Target, the gliding motility lipoprotein GldH from Salibacter (possibly a single domain of it): MVRTRNKVLSLLSVVLALSITSCNDNVVFQDSVEMKKTVWHYNEPAEFEFSMKDSINHYDMLVNIRNGTDYAYNNMWLFVTYEYPNDSVFTDTVECPLAYSNGEWIGSGIGDVVDNLVMFKQDVRFPKAGDYKVSIRHGMRNDNLKAVHSIGLRVQHAL

Starting design, a 67-residue minibinder: MSAEDLALLRKYYSPEQVERLAAAAADPEKREQFEELLERVKRADEEGINQDDQLRFYASLFQQPKP

Computed backbone of the complex, before any changes:
Amino acid sequence: MVRTRNKVLSLLSVVLALSITSCNDNVVFQDSVEMKKTVWHYNEPAEFEFSMKDSINHYDMLVNIRNGTDYAYNNMWLFVTYEYPNDSVFTDTVECPLAYSNGEWIGSGIGDVVDNLVMFKQDVRFPKAGDYKVSIRHGMRNDNLKAVHSIGLRVQHAL
Amino acid sequence: MSAEDLALLRKYYSPEQVERLAAAAADPEKREQFEELLERVKRADEEGINQDDQLRFYASLFQQPKP
């Protein structure tokens, strides 16, 4: 009785742990590109490649921006270029707010780095299963955008 | 902004973007940059547009320096 109960409790703990690790993991793709010397040049896009296995589910797409506290603007403009499995190409223009009008950072972080997660696509379907490429460039006036530590892409199941 | 200019901008920009551009045209701080954008759009309309330049110049009108 006691040994059987302990074995059942151990199995329940394993099941709960597996449920926790598999539960609420909506992220299908996440990766980031670090910027050399924290400078993001216009001609050096952050590039991502991921595969989609279906064309019926809905997803959110988010950009992860890690900026230094010395970043000079309240916002960041991005050009997001998608390459579809059929070689169709499409570009979105995205305005990412990073600070309030008074200059306080919206994102969170410790020390000299602010972490931002900005949704730019909501509740979308990928029209075809296959390999997708996403290329992100900044649209700021100066080619060398200072105080950018990394640019990331997240694709997750829509809420 | 003239009706001709507005019709040209509607050819290349979304309604929301055109509305924001019209506000920029009326803003003394953005007027010079707006006029530069308009001249670039007119030239692109005659020669065939470079979308990257048009998008980048639009975005640069609305970058917000920290206070």

The site on the target combined strand residues, including N75, W77, F79, T91, T93 and E95, with loops carrying Y42, Y71 to N74, A99 to W105, and G139 to D143. The binder met it mainly through its fourth helix and the tail that followed. Every structure and outcome here came from computation, and none from an experiment. Each step altered the incumbent, the best design up to that point, and was judged against it; substitutions always refer to the binder.

The first step was R56→I. In the fourth helix, this arginine lay against target Y42 and F79, hydrogen-bonded to the backbone of M140 and R141, and formed a salt bridge with D143. The modelled interaction got weaker, and the variant could not be placed reliably. Isoleucine retains hydrocarbon surface, but probably could not replace a long side chain that both packs and ends in a charged hydrogen-bond donor.

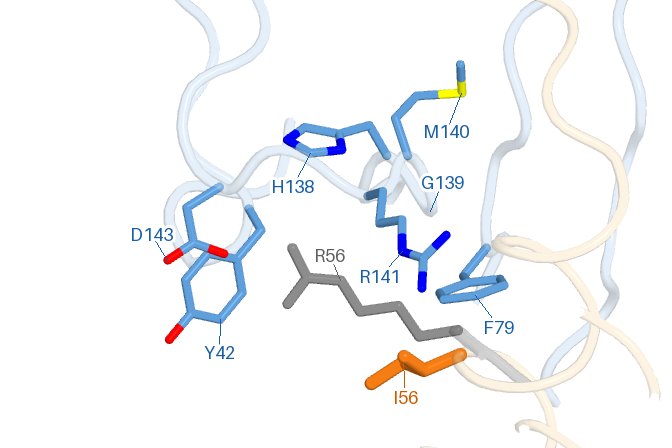
R56→I near target Y42, F79, M140, R141 and D143, with the old side chain gray, the new one orange and target residues blue. Dashes in these pictures mark polar contacts in a single prediction; the description keeps to bonds found in a majority of the models.

R20→K altered a second-helix residue that paired with target E95. The computed result was essentially unchanged, and the starting design stayed. Lysine made no lasting contact, and binder A59 lost its backbone hydrogen bond to target W77. The salt bridge thus seemed dispensable, as exposed ion pairs often are.

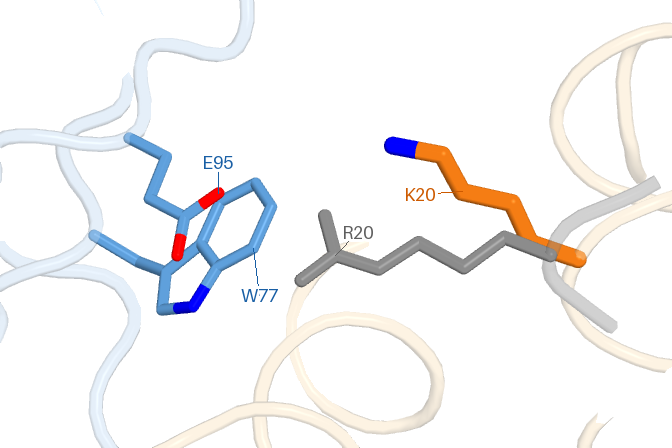
R20→K with target W77 and E95.

Next came L55→R, where a fourth-helix leucine rested on target F79. The substitution was computed to be strongly favorable, and the variant became the incumbent. Arginine kept the F79 contact and also reached T91, although binder R56 gave up its hydrogen bond to the target's R141 backbone. A longer side chain with a polar tip plausibly suited a spot where an aromatic ring adjoins a threonine.

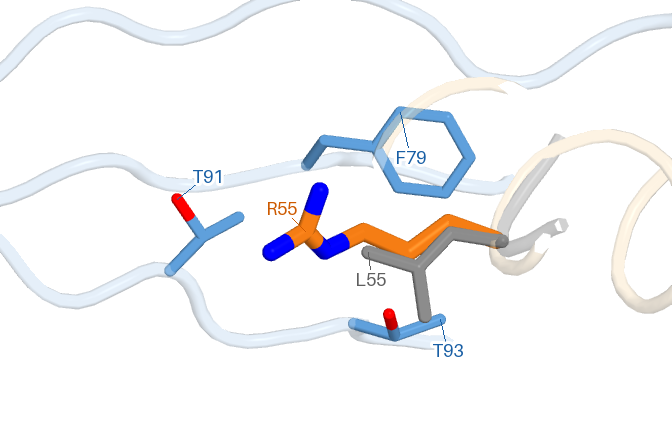
L55→R with target F79, T91 and T93.

Y58→F removed the hydroxyl from a fourth-helix tyrosine that leaned on target W77. The modelled interaction weakened. Phenylalanine still touched W77, and contacts even appeared elsewhere, including a salt bridge from binder D52 to target R137. The hydroxyl apparently mattered, though the contacts did not show why.

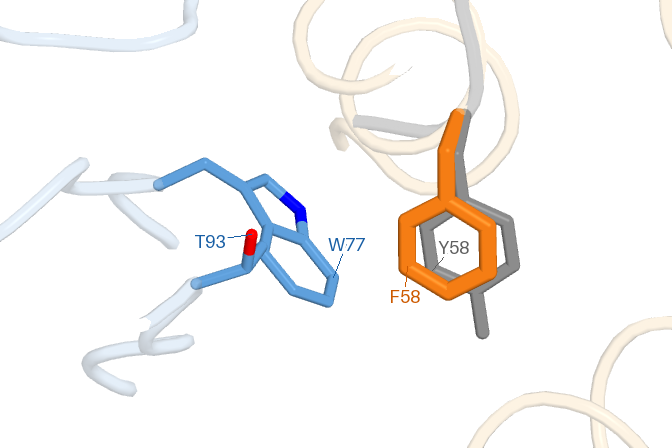
Y58→F with target W77 and T93.

Y58→H put a smaller, more polar ring in that tyrosine's place beside target W77. This was computed to be highly unfavorable, with no dependable binding mode. Taken with phenylalanine, it suggested that the position needed both the size of tyrosine's ring and its hydroxyl.

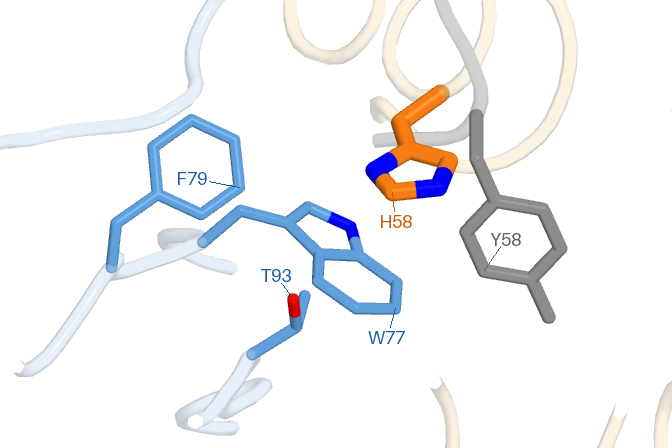
Y58→H with target W77, F79 and T93.

At the end of the tail, P67→G replaced a proline touching target N102 and G103. The prediction hardly moved, and the incumbent was retained. Glycine held no stable contact, so this terminal packing probably contributed little.

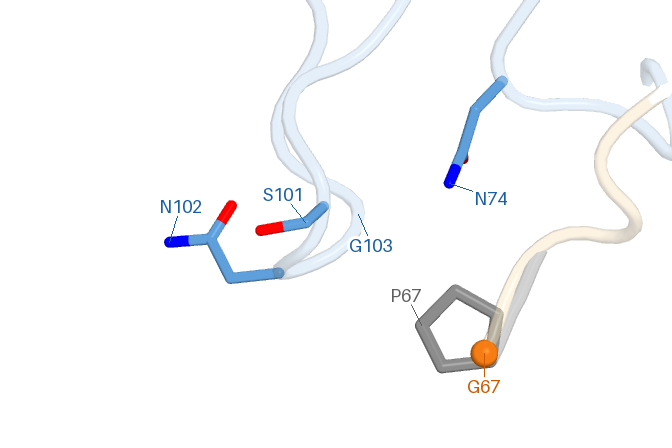
P67→G with target N74, S101, N102 and G103.

R20→Y returned to the arginine paired with target E95. The modelled interaction became much weaker, and the binder's placement was uncertain. Since lysine had lost the salt bridge without penalty, a likelier cause was the bulky, rigid ring, which may have disturbed the binder's packing or its approach to the target.

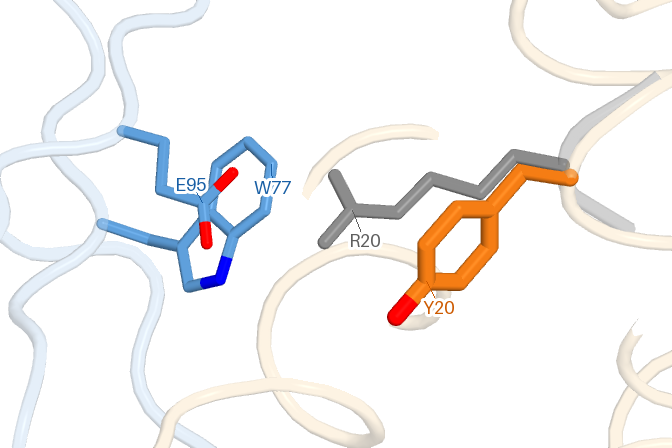
R20→Y, overlaid on the incumbent's pose, with target W77 and E95.

F62→Q changed a fourth-helix residue whose ring sat on target W77 and whose backbone hydrogen-bonded to N75 and W77. The computed effect was sharply unfavorable, leaving no credible docked structure. Glutamine has the same backbone groups, which pointed to the loss of the large nonpolar ring as the cause.

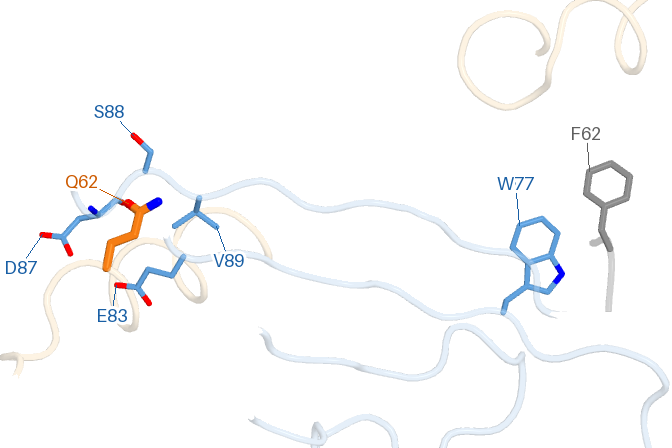
F62→Q, overlaid on the incumbent's pose, with target W77, E83, D87, S88 and V89.

R20→W + Q63→R altered the partner of target E95 together with a tail glutamine that contacted target Y73 and M140 and hydrogen-bonded to the R141 backbone. The modelled interaction got far weaker, and no trustworthy arrangement emerged. Tryptophan may have repeated the difficulty with tyrosine at position 20, or the new arginine may have been repelled by target R141; the two could not be separated.

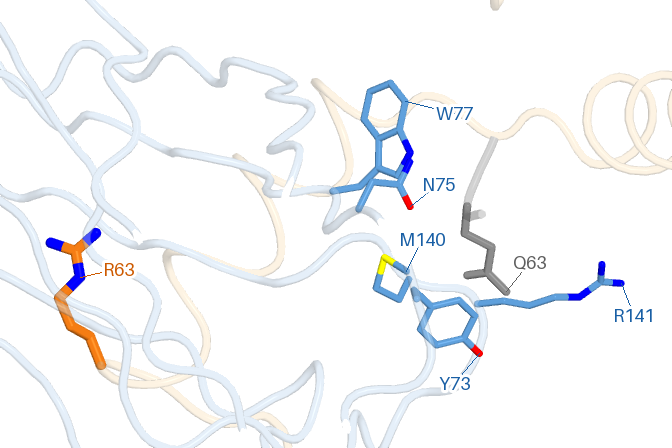
Q63→R, overlaid on the incumbent's pose, with target Y73, N75, W77, M140 and R141.

R55→W + R56→W replaced adjacent arginines, the first lying on target F79 and T91, the second engaging Y42, F79, M140 and D143. The pair was computed to be very unfavorable. Binder W55 touched only target T93, and W56 only F79. Losing the polar contacts at position 56 fitted the isoleucine result, though either tryptophan could have done the damage.

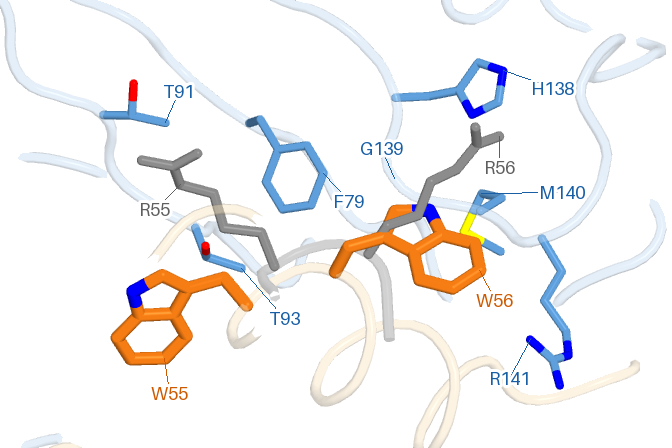
R55→W + R56→W with target F79, T91, T93, M140 and R141.

K30→L + Q51→E involved residues of the third and fourth helices, neither in regular contact with the target. The modelled interaction got stronger, and both substitutions entered the incumbent. The new residues also stayed off the target, while binder D52 gained a salt bridge with target R137. An indirect effect on the binder's helices or charge was possible, but the contacts gave no firm explanation, and neither substitution could be credited alone.

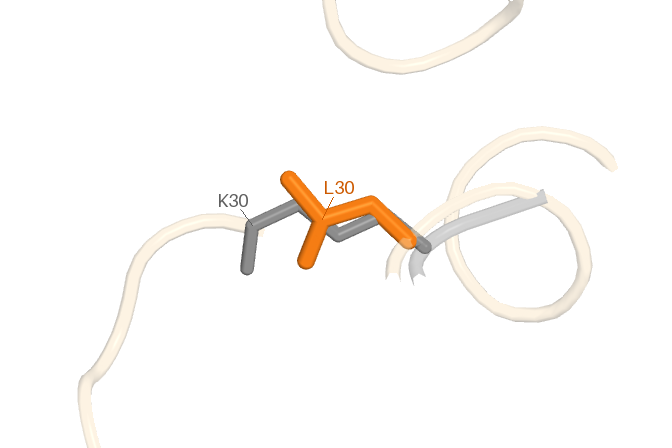
K30→L, with no target residue near enough to draw.

S60→W enlarged a fourth-helix serine that touched target R141. It was computed to be favorable and was carried forward. Tryptophan lay against both M140 and R141 and hydrogen-bonded to the M140 backbone. Binder R56 lost its own bond to that backbone, and the bridge from D52 to target R137 disappeared. The broad indole probably repaid these losses by covering a loop surface that serine was too small to use.

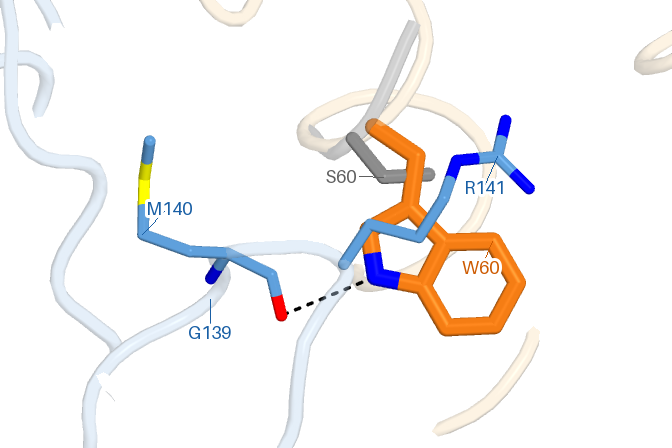
S60→W with target G139, M140 and R141.

I49→F changed a loop residue that had no persistent contact with the target. The computed effect was neutral, and the incumbent stood. Phenylalanine found no partner on the target either, so its extra surface presumably went unused.

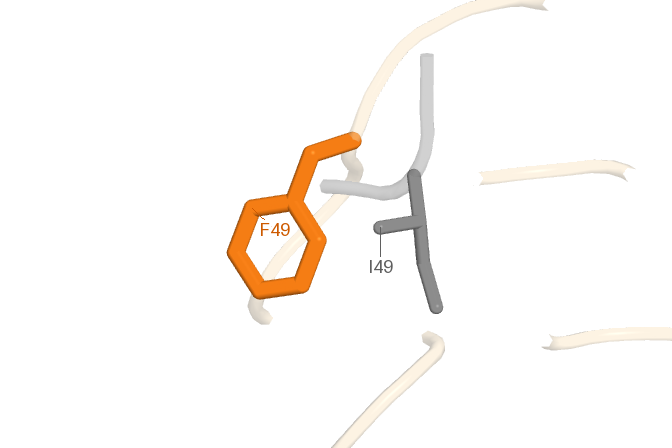
I49→F, with no target residue in range.

L61→V shortened a fourth-helix residue that likewise did not engage the target. The modelled interaction stayed about level, and the substitution was not kept. Valine made no contact; binder W60 gained a hydrogen bond to the target's G139 backbone, while A59 lost its bond to target W77. These small adjustments may have offset each other.

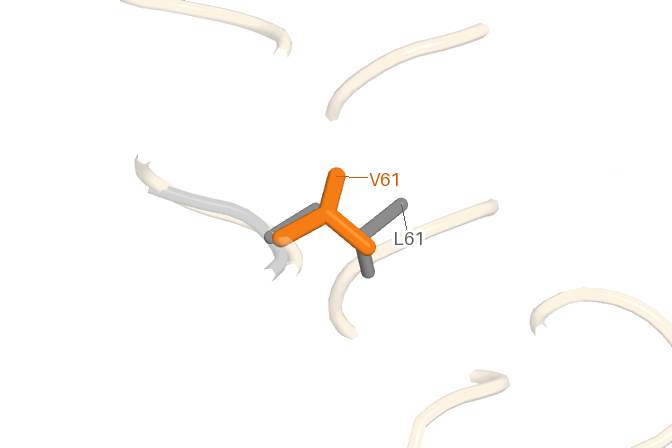
L61→V, with no target residue close by.

In the tail, Q64→L replaced a glutamine that lay against target N75 and used its backbone to hydrogen-bond with N74 and N75. The result was computed to be strongly unfavorable. The binder shifted on the target, and leucine had no consistent contact. A polar side chain may have helped seat the tail by these asparagines, so that changing it cost the backbone bonds too.

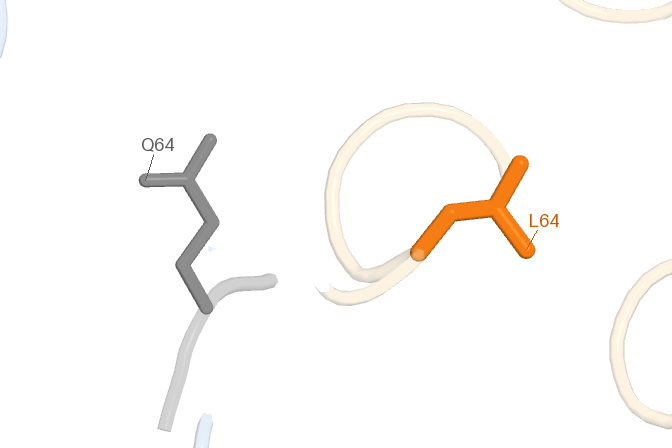
Q64→L, with the earlier binder overlaid on the new pose and no target residue near enough to draw.

F62→L offered an aliphatic side chain in place of the ring on target W77. The modelled interaction was greatly weakened, and the binder's position was left in doubt. Hydrophobicity alone appeared insufficient without a broad, flat face.

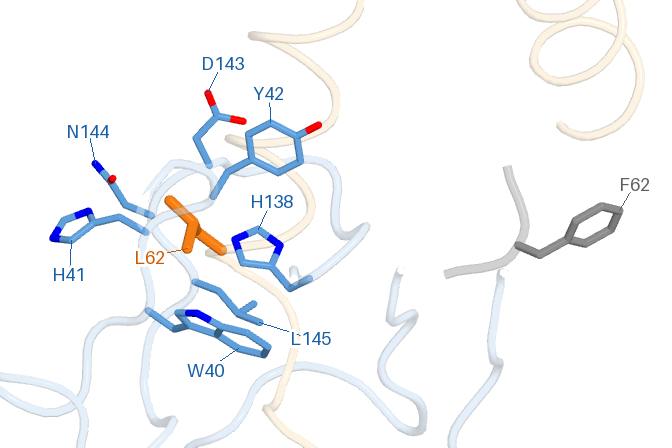
F62→L, overlaid on the incumbent's pose, with target W40, Y42, H138 and D143.

F62→H exchanged the same phenyl ring on target W77 for an imidazole. This too was computed to be severely unfavorable and gave no convincing complex. Together, glutamine, leucine and histidine implied a need for a side chain that was at once large, aromatic and nonpolar.

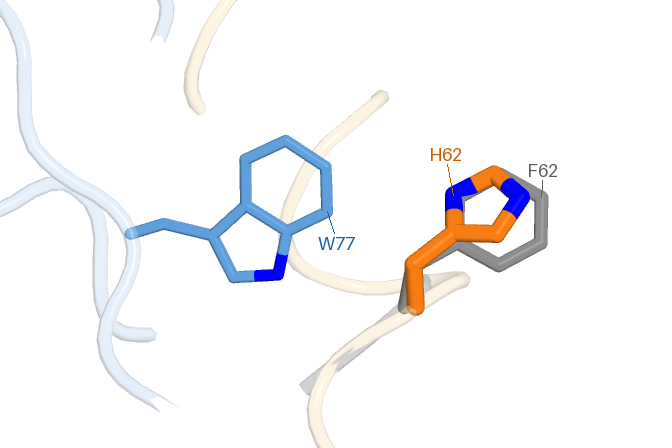
F62→H with target W77.

P65→A altered a tail proline that rested on target Y73. The modelled interaction got much weaker, with no well-defined placement. Proline packs well on aromatic rings and restricts the backbone, and alanine probably sacrificed both the fit and the tail's shape.

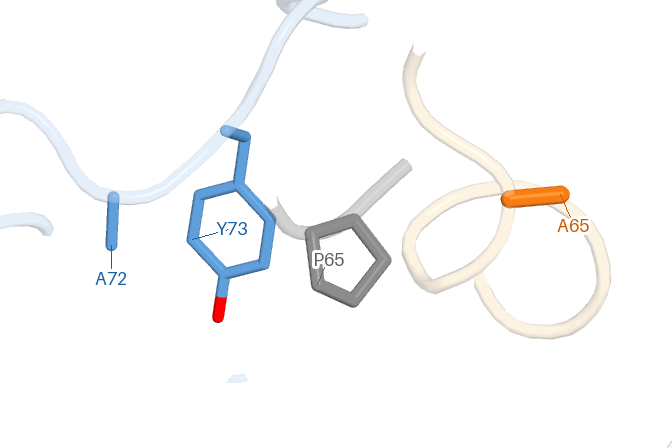
P65→A, overlaid on the incumbent's pose, with target A72 and Y73.

The best design overall carried K30→L + Q51→E + L55→R + S60→W: MSAEDLALLRKYYSPEQVERLAAAAADPELREQFEELLERVKRADEEGINEDDQRRFYAWLFQQPKP

It was computed to be far more favorable than the start, with a confidently predicted interface. In that model, binder E36 also formed a salt bridge with target R141, while binder R40 brought a like charge close to it.

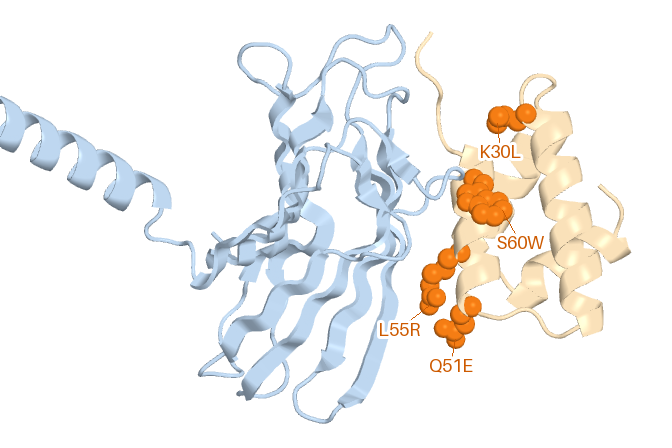
The final complex, with the target pale blue, the binder pale orange and side chains that differ from the start as orange spheres.

For this target, the predictions favored an interface carried by the fourth helix and tail. Target W77 called for aromatic partners, specifically tyrosine at binder position 58 and phenylalanine at 62. Arginine suited 55, spanning target F79 and T91, and 56, joining packing on Y42 and F79 to a salt bridge with D143. Tryptophan at 60 covered target M140 and R141. In the tail, the models favored keeping Q64 beside target N74 and N75, and P65 on target Y73. Binder A59 and K66 made backbone hydrogen bonds but were never varied, and Q63 was changed only in a pair. Positions 49, 61 and 67 tolerated the replacements tried, as did 20 with lysine. The predictions argued against an aromatic ring at 20, hydrophobic replacements at 56 or 64, smaller side chains at 58 or 62, and loss of the proline at 65.